The target is a DUF2384 domain-containing protein from Shewanella: MVDVSKSRELLEKAIGQYFSENEKKYIYPLLLNWSGNADNIISWFENEPIPAFGNKTAKSLCGSGQAEQVIEYLKAIESGGFA

The starting binder is an antibody Fv: VH: EVKLHQSGAELVNPGASVKISCKAPGYTKIFNYMEWVKQRPGHGLEWIGEIILFKDKINYNEKFKDKATFTADTSSNTAYMQLSSLTSDDSAVYYCAKILDGYWGQGTTVTVSS VL: DIELTQSPSSMYASLGERVTITCKASQDISNYLNWFQQKPGKSPKTLIYHASRLADGVPSRFSGSGSGQDYSLIISSLEFEDMGIYYCLQFSAPPLTFGGGTKLELK

Here is the predicted structure of the unmutated complex.
């Protein structure tokens, strides 16, 4: 049995400090649906440059108080031309 | 300087097919996708469609659904567009793009001989 | 389909002049709009992400503004290197669509 709560627990530990509870309700199901595991999400969050933000990582943006920019980016991926 | 690298120019006969490749730098583990765009002189830019690997989805512009076919090879970070049944109207520069990220390929010129 | 109407289709401007290019969408696109520049024989170069976010390496004389249906690209002081064709692009809903372009030429 795949333990979805373990994946959410891993995300909460690694990225949860940067988002409100309402934001987590949006982003955790979304990212887990797209990636399928927390390790890939955490690797993206910590290591993947985002060109639209000067090649900063999501972690760097959140660490500088720009977590809402990361949420906006994910909303664009979800609801923009990617319907 | 170019973030997406496309295959070279094609000179082809009417009725033939071509396959254009687009190689992305580095593989993103959760947001793998590609857009395709057609540019003809005097006709502006037209979106052909997109392949969205992380959603397991391909969206074609209705205008191109019988013309273009998208595939990808994730192990090589390469996306492909095949154009079939080529006519002179298909002579254009074709771009791959990651529109959310602002990346564009260098373009691939396809010339359909008359 | 969401139409993007760019104005003007072409223009002449002098070095140092403030240039404004507009893009009107047929419906609210919620800032899902990019601006890019294309020089002859070159690939497009993204200038502005998400209506107003300046791309890395783009001179600060470029800016974007607007919301809803109405968007603008502004060049505060035109430079010789700014000649080319400017396009807006919406990614709010498929099919993705482009403005008709604005050709900017030196007066």
């Amino acid at each position: 049995m795949v333990d979805v709560s373990k994946s959410r627990e891993l995300l909460e530990k690694a990225i949860g400090q940067y988002f409100s509870e309402n934001e987590k309700k949006y982003i955790y199901p979304l990212l887990l649906n797209w990636s399928g595991n927390a390790d890939n999400i955490i690797s993206w969050f910590e290591n993947e440059p985002i060109p639209a933000f000067g090649n900063k990582t999501a972690k760097s943006l959140c660490g500088s108080g720009q977590a809402e920019q990361v949420i906006e980016y994910l909303k664009a991926i979800e609801s923009g031309g990617f319907a | 300087e170019v973030k997406l690298h496309q295959s070279g120019a094609e000179l082809v006969n009417p009725g033939a097919s071509v396959k254009i490749s687009c190689k992305a730098p580095g593989y993103t583990k959760i947001f793998n996708y590609m857009e395709w765009v057609k540019q003809r002189p005097g006709h502006g830019l037209e979106w052909i469609g997109e392949i969205i690997l992380f959603k397991d989805k391909i969206n074609y512009n209705e205008k191109f659904k019988d013309k273009a076919t998208f595939t990808a090879d994730t192990s090589s970070n390469t996306a492909y567009m095949q154009l079939s049944s080529l006519t002179s109207d298909d002579s254009a520069v074709y771009y791959c793009a990651k529109i959310l990220d602002g990346y564009w390929g260098q373009g691939t010129t396809v010339t359909v001989s008359s | 389909d969401i139409e993007l109407t760019q104005s003007p289709s072409s223009m002449y401007a002098s070095l140092g002049e403030r240039v404004t290019i507009t893009c009107k969408a047929s419906q609210d696109i919620s800032n899902y709009l990019n601006w890019f520049q294309q020089k002859p024989g070159k690939s497009p170069k993204t200038l502005i992400y998400h209506a107003s976010r300046l791309a890395d390496g783009v001179p600060s004389r470029f800016s974007g503004s607007g919301s809803g249906q109405d968007y603008s690209l502004i060049i505060s002081s035109l430079e010789f290197e700014d000649m080319g064709i400017y396009y807006c692009l919406q990614f709010s809903a498929p099919p993705l669509t482009f403005g008709g372009g604005t050709k900017l030429e030196l007066k």

Numbering is sequential along each chain. Binder residues are labelled VH or VL, and unlabelled residues are the target's. All structures and binding outcomes here come from computational prediction, not measurement.

The site has three parts. A hydrophobic helical surface, including Trp34, Trp44 and Ile77, faces CDR-H1 and CDR-H2. The loop from Pro51 to Asn55, with nearby Glu72 and Tyr73, meets CDR-H3 and CDR-L2. The target's tail, Gly80 to Ala83, lies between VH and CDR-L3.

## Design 1: VL Leu96

After VL Leu96 to Arg, the predicted interface is far less stable than in the starting design, our first baseline. The leucine, in CDR-L3, rests against Gly81, whereas the variant has no reliable binding pose. A long, charged side chain probably suits this close approach to the backbone poorly.

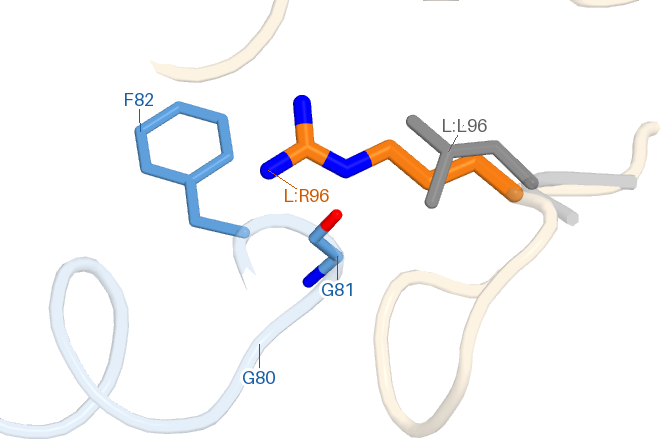
VL Leu96 to Arg, overlaid on the baseline pose near Gly81 and Phe82, with the old side chain gray, the new orange and target residues blue. Only one of the repeated predictions is pictured each time, with dashes for its possible hydrogen bonds; a bond that most other predictions lack is treated as absent in the text.

## Design 2: VH Glu35

For the VH Glu35 to Leu variant, predicted affinity declines sharply. The glutamate only grazes Phe82, yet its replacement leaves the complex without a dependable pose. So slight a contact does not explain the loss.

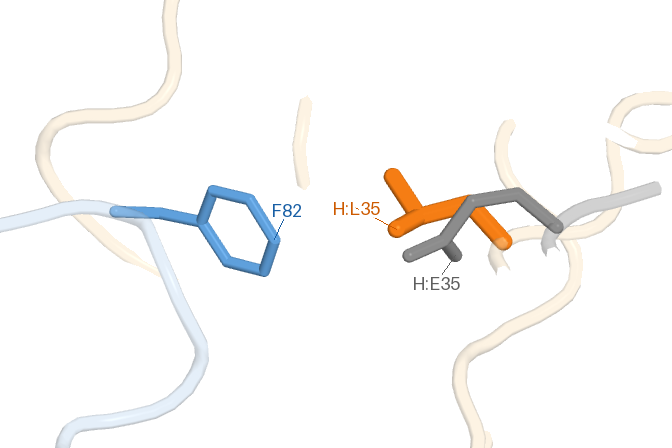
VH Glu35 to Leu beside Phe82.

## Design 3: VL Tyr32

With VL Tyr32 to Leu introduced, modelled affinity rises, and this becomes the baseline. The CDR-L1 tyrosine packs against Ala76, while leucine merely brushes Ala76 and Gly80. Elsewhere, VL Tyr49 gains packing with Pro51 and VL Asp56 a hydrogen bond to Asn55, although VL His50 stops packing against Glu72. The smaller residue may let VL settle closer to the target's loop.

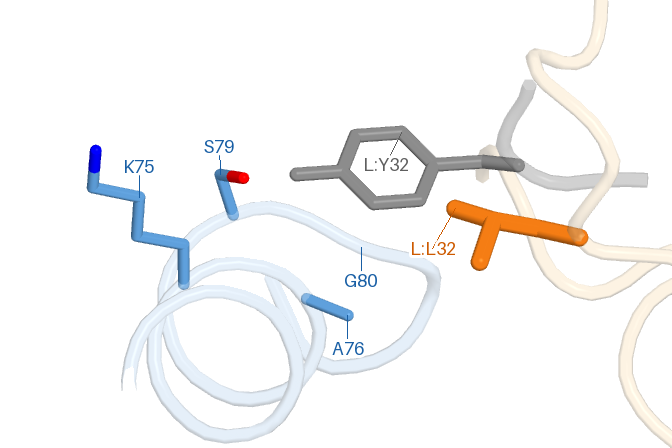
VL Tyr32 to Leu near Ala76 and Gly80.

## Design 4: VH Phe54

The interface after VH Phe54 to Asn is predicted to be much less stable. The CDR-H2 ring lies against Trp34 and Ile77, and with asparagine no convincing pose emerges. A small polar amide is probably poor cover for these hydrophobic residues.

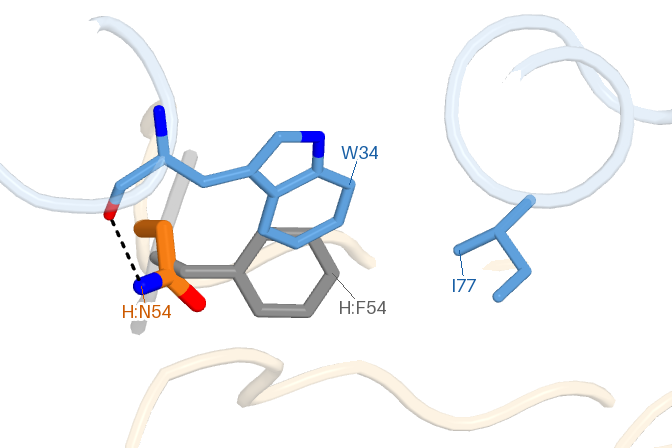
VH Phe54 to Asn beside Trp34 and Ile77.

## Design 5: VH Ile30 and VL Pro94

For VH Ile30 to Gln with VL Pro94 to Tyr, computed affinity declines steeply. The isoleucine sits among Ser35, Asn40, Ile41 and Trp44, and the proline against Gly81, but the variant cannot be placed reliably. Added polarity at the first position or bulk at the second could be responsible.

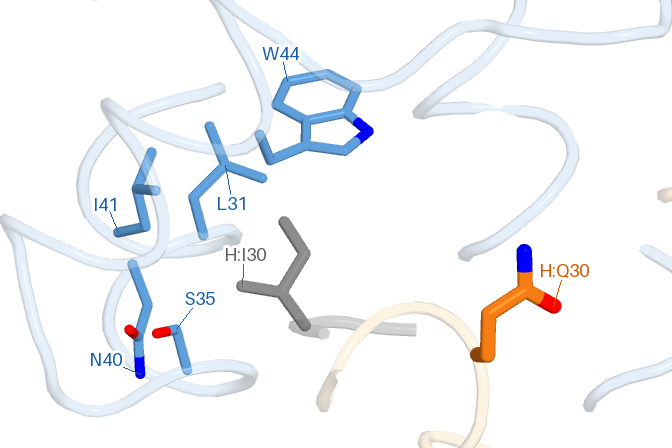
VH Ile30 to Gln, overlaid on the baseline pose near Ser35, Ile41 and Trp44.

## Design 6: VH Lys29 and VL His50

With VH Lys29 to Ala and VL His50 to Val, predicted affinity falls a long way. The lysine skims Ser43 and Glu48, and alanine is similarly peripheral. Valine gives up the histidine's faint contact with Ala52. VH Lys55 also loses its hydrogen bond to the Ile77 backbone, which may contribute, but neither mutation can be singled out.

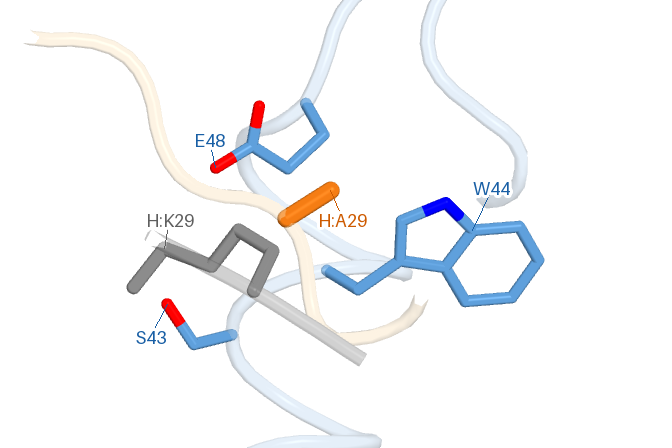
VH Lys29 to Ala near Ser43, Trp44 and Glu48.

## Design 7: VL Leu96

After VL Leu96 to Arg, now alongside VL Leu32, the modelled interface is again far less stable. Leucine's packing against Gly81 gives way to an uncertain pose, so the CDR-L1 change does not appear to help arginine fit.

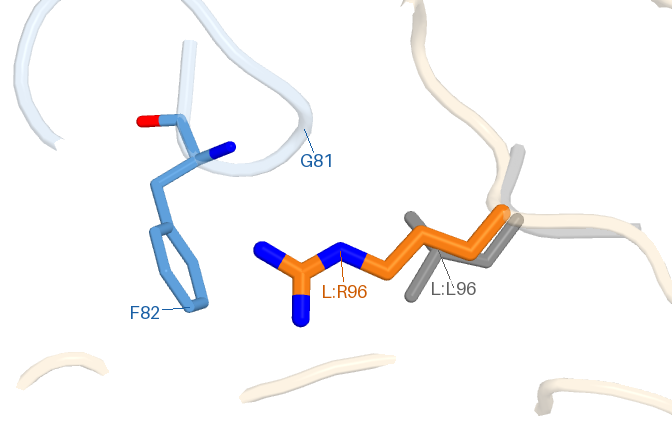
VL Leu96 to Arg, overlaid on the baseline pose beside Gly81 and Phe82.

## Design 8: VH Ile30 and Phe31

For VH Ile30 to Tyr with VH Phe31 to Gly, expected affinity declines greatly, and no trustworthy pose remains. Both original residues touch Trp44, and the phenylalanine also reaches Trp34, Leu74 and Ile77. Glycine presumably leaves that hydrophobic surface bare, while tyrosine may crowd the isoleucine's niche.

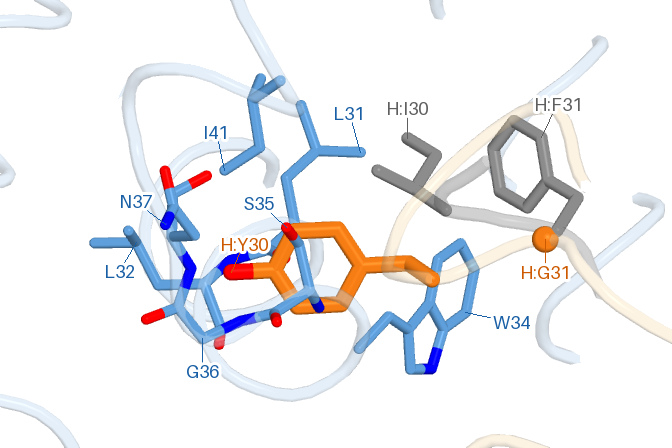
VH Ile30 to Tyr and VH Phe31 to Gly, overlaid on the baseline pose near Trp34, Ser35 and Ile41.

## Design 9: VH Tyr27 and Lys29

With VH Tyr27 to Met and VH Lys29 to Ser, predicted affinity rises, and both mutations join the baseline. Methionine grazes Glu48 just as tyrosine does, and serine drops the lysine's marginal contacts with Ser43 and Glu48. These small changes at the rim do not explain the gain.

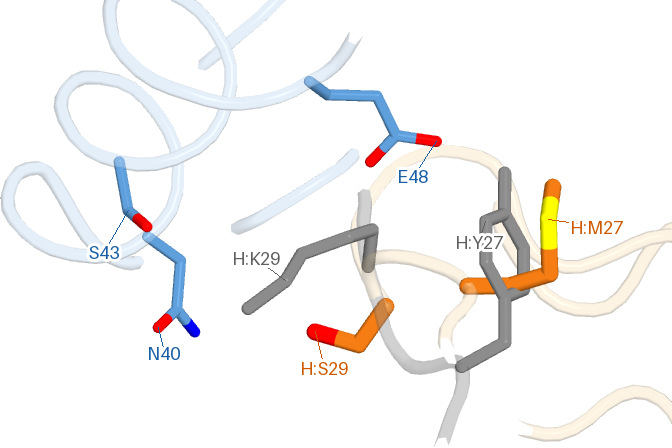
VH Tyr27 to Met and VH Lys29 to Ser near Ser43 and Glu48.

## Design 10: VH Ile30 and VL Arg53

The computed interface after VH Ile30 to Leu and VL Arg53 to Tyr is far less stable. Leucine keeps Asn40 and Trp44 but loses Ser35 and Ile41, suggesting that branching matters here. Tyrosine still meets Phe53 but cannot form the arginine's salt bridge to Glu72. Tyr73 also loses its packing with VH Phe31 and its hydrogen bond to VH Asp101. A new contact between VL Pro94 and Ala83 apparently cannot compensate.

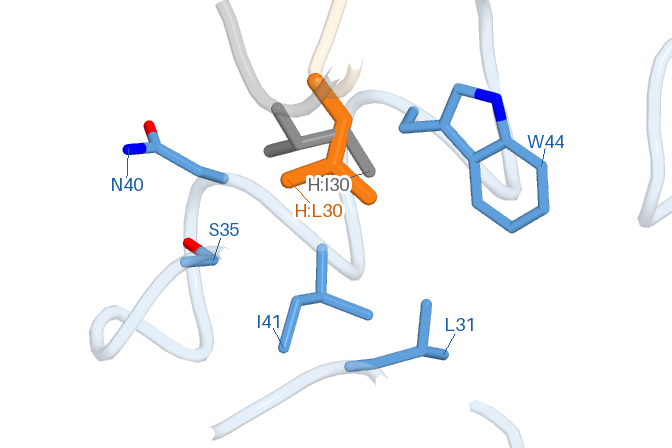
VH Ile30 to Leu among Ser35, Asn40, Ile41 and Trp44.

## Design 11: VH Tyr33 and VL Arg53

For VH Tyr33 to Phe with VL Arg53 to Tyr, modelled affinity declines sharply, and the pose becomes uncertain. The first mutation strips a hydroxyl from a ring touching Phe82, and the second removes the charge paired with Glu72. Either loss could matter.

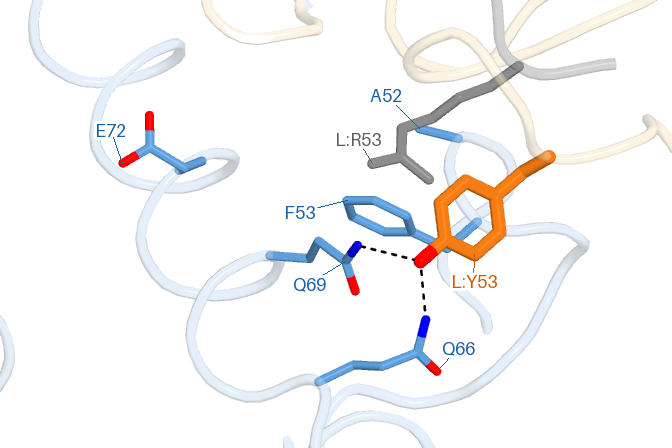
VL Arg53 to Tyr near Phe53, Gln69 and Glu72.

## Design 12: VH Leu100 and Asp101

With VH Leu100 to Tyr and VH Asp101 to Gly, predicted affinity falls steeply, leaving no dependable pose. In baseline CDR-H3, leucine contacts Tyr73 and Ile77, while aspartate touches Pro51 and hydrogen-bonds to Tyr73. Tyrosine may be too large, and glycine, with no side chain to make that bond, may also loosen the loop.

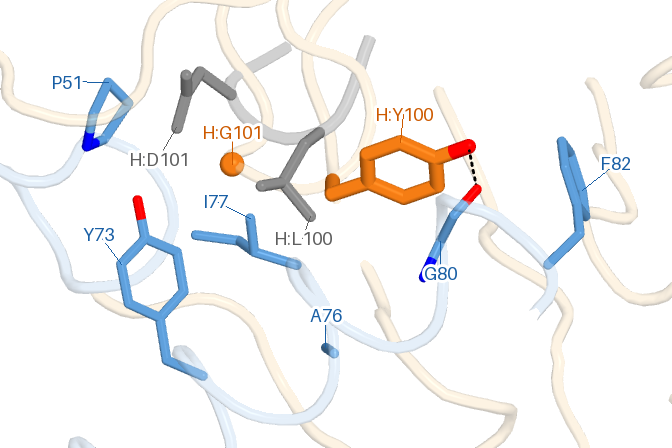
VH Leu100 to Tyr and VH Asp101 to Gly near Pro51, Tyr73 and Ile77.

## Design 13: VL Leu96

After VL Leu96 to Arg on the current baseline, the interface is again predicted to be much less stable. Leucine now only brushes Gly81, and arginine finds no lasting partner. VL Pro94 also loses its packing against Gly81, suggesting that arginine disturbs how CDR-L3 meets the tail.

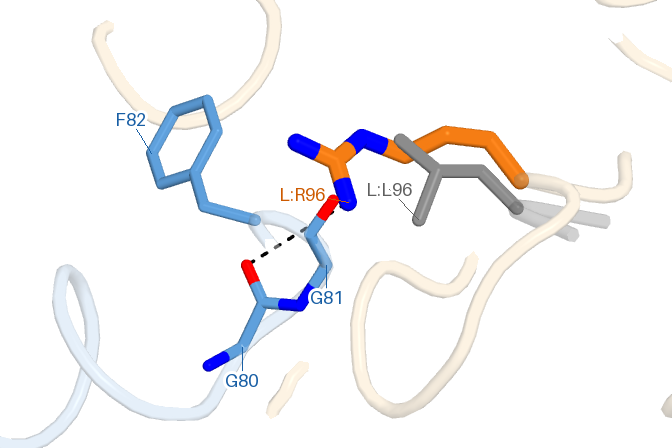
VL Leu96 to Arg beside Gly80, Gly81 and Phe82.

## Design 14: VL Pro94

For the VL Pro94 to Leu variant, computed affinity declines greatly. Leucine keeps the Gly81 contact and adds Ala83, so contacts alone do not account for this. Proline restricts the backbone and may hold CDR-L3 in a useful shape.

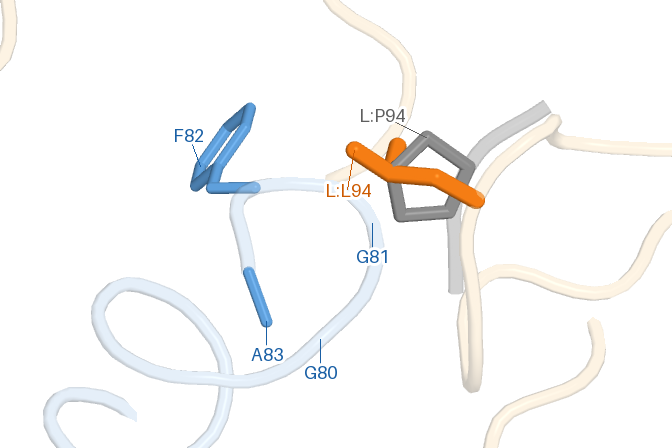
VL Pro94 to Leu near Gly81 and Ala83.

## Design 15: VL His50 and Ser92

With VL His50 to Trp and VL Ser92 to Tyr, predicted affinity rises, and both enter the baseline. Tryptophan trades the histidine's hydrogen bond to Glu72 for packing across Phe53, Glu72, Tyr73 and Ala76. Tyrosine, like serine, only skims Ser79 to Gly81. The broad indole ring is a plausible explanation, but neither mutation is tested alone.

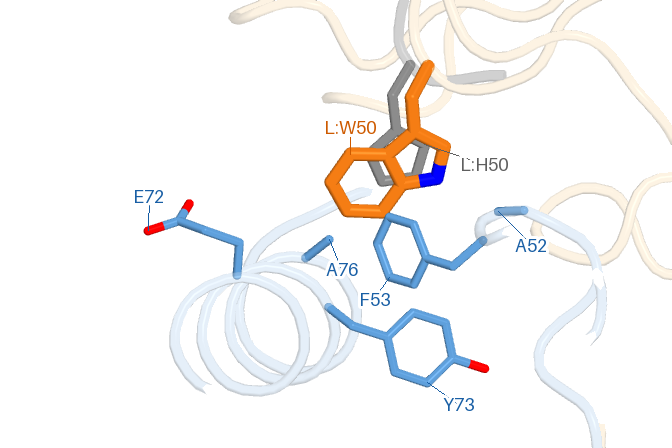
VL His50 to Trp among Phe53, Glu72, Tyr73 and Ala76.

## Design 16: VL Arg53 and Leu96

The modelled interface after VL Arg53 to Tyr and VL Leu96 to Arg is less stable, so the baseline stands. Tyrosine keeps the Phe53 contact and adds a hydrogen bond to Gln69. The new arginine grazes Gly81, as leucine does, and also Phe82. An unpaired charge there may outweigh the added bond.

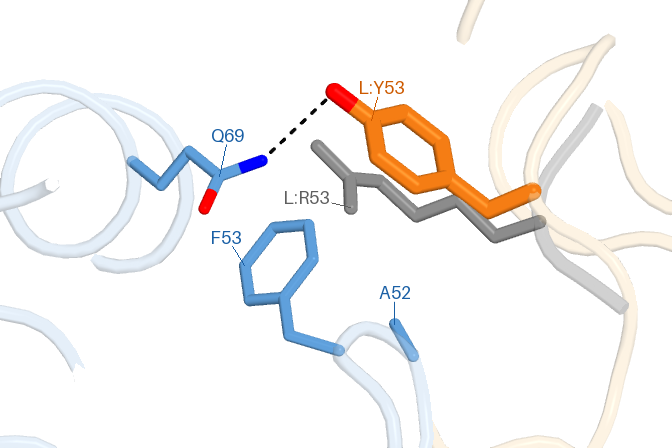
VL Arg53 to Tyr beside Phe53 and Gln69.

## What the target wants

The best binder is design 15, predicted to bind far better than the start. It carries VH Tyr27 to Met, VH Lys29 to Ser, VL Tyr32 to Leu, VL His50 to Trp and VL Ser92 to Tyr.

Its sequence is: VH: EVKLHQSGAELVNPGASVKISCKAPGMTSIFNYMEWVKQRPGHGLEWIGEIILFKDKINYNEKFKDKATFTADTSSNTAYMQLSSLTSDDSAVYYCAKILDGYWGQGTTVTVSS VL: DIELTQSPSSMYASLGERVTITCKASQDISNLLNWFQQKPGKSPKTLIYWASRLADGVPSRFSGSGSGQDYSLIISSLEFEDMGIYYCLQFYAPPLTFGGGTKLELK

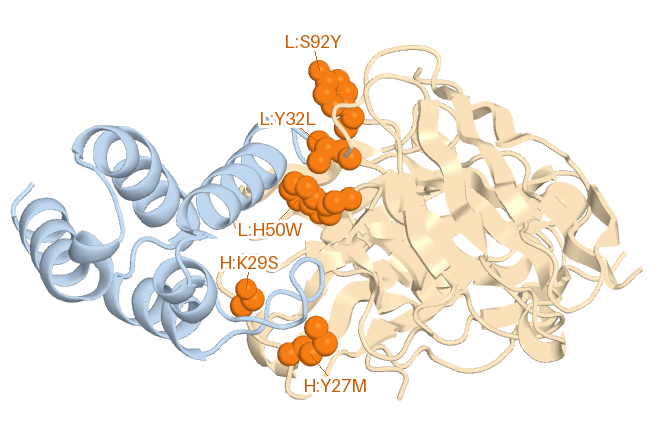
The final complex, with the target pale blue, the binder pale orange and side chains changed from the start as orange spheres.

The predictions favor closely fitted hydrophobic side chains on the helices: branched VH Ile30 against Ile41 and Trp44, aromatic VH Phe31 and VH Phe54 against Trp34 and Ile77, and aliphatic VH Leu100 against Tyr73 and Ile77. Around the Pro51 loop, they favor aromatic cover from VL Tyr49 and VL Trp50, with VL Asp56 hydrogen-bonding to Asn55. At the edge, VL Leu32 is preferred to tyrosine.

At the tail, the favored arrangement surrounds Phe82 with side chains such as VH Tyr33 and VH Ile52, and sets compact VL Pro94 against Gly81. VH Lys55, VH Lys57 and the backbone of VL Phe91 supply hydrogen bonds to the target's backbone.

The predictions argue against arginine in place of VL Leu96, asparagine for VH Phe54, and leucine for VL Pro94 or VH Glu35. Replacements of VH Ile30, VH Phe31, VL Arg53 and the CDR-H3 pair also fare poorly, though that evidence comes only from combined mutations.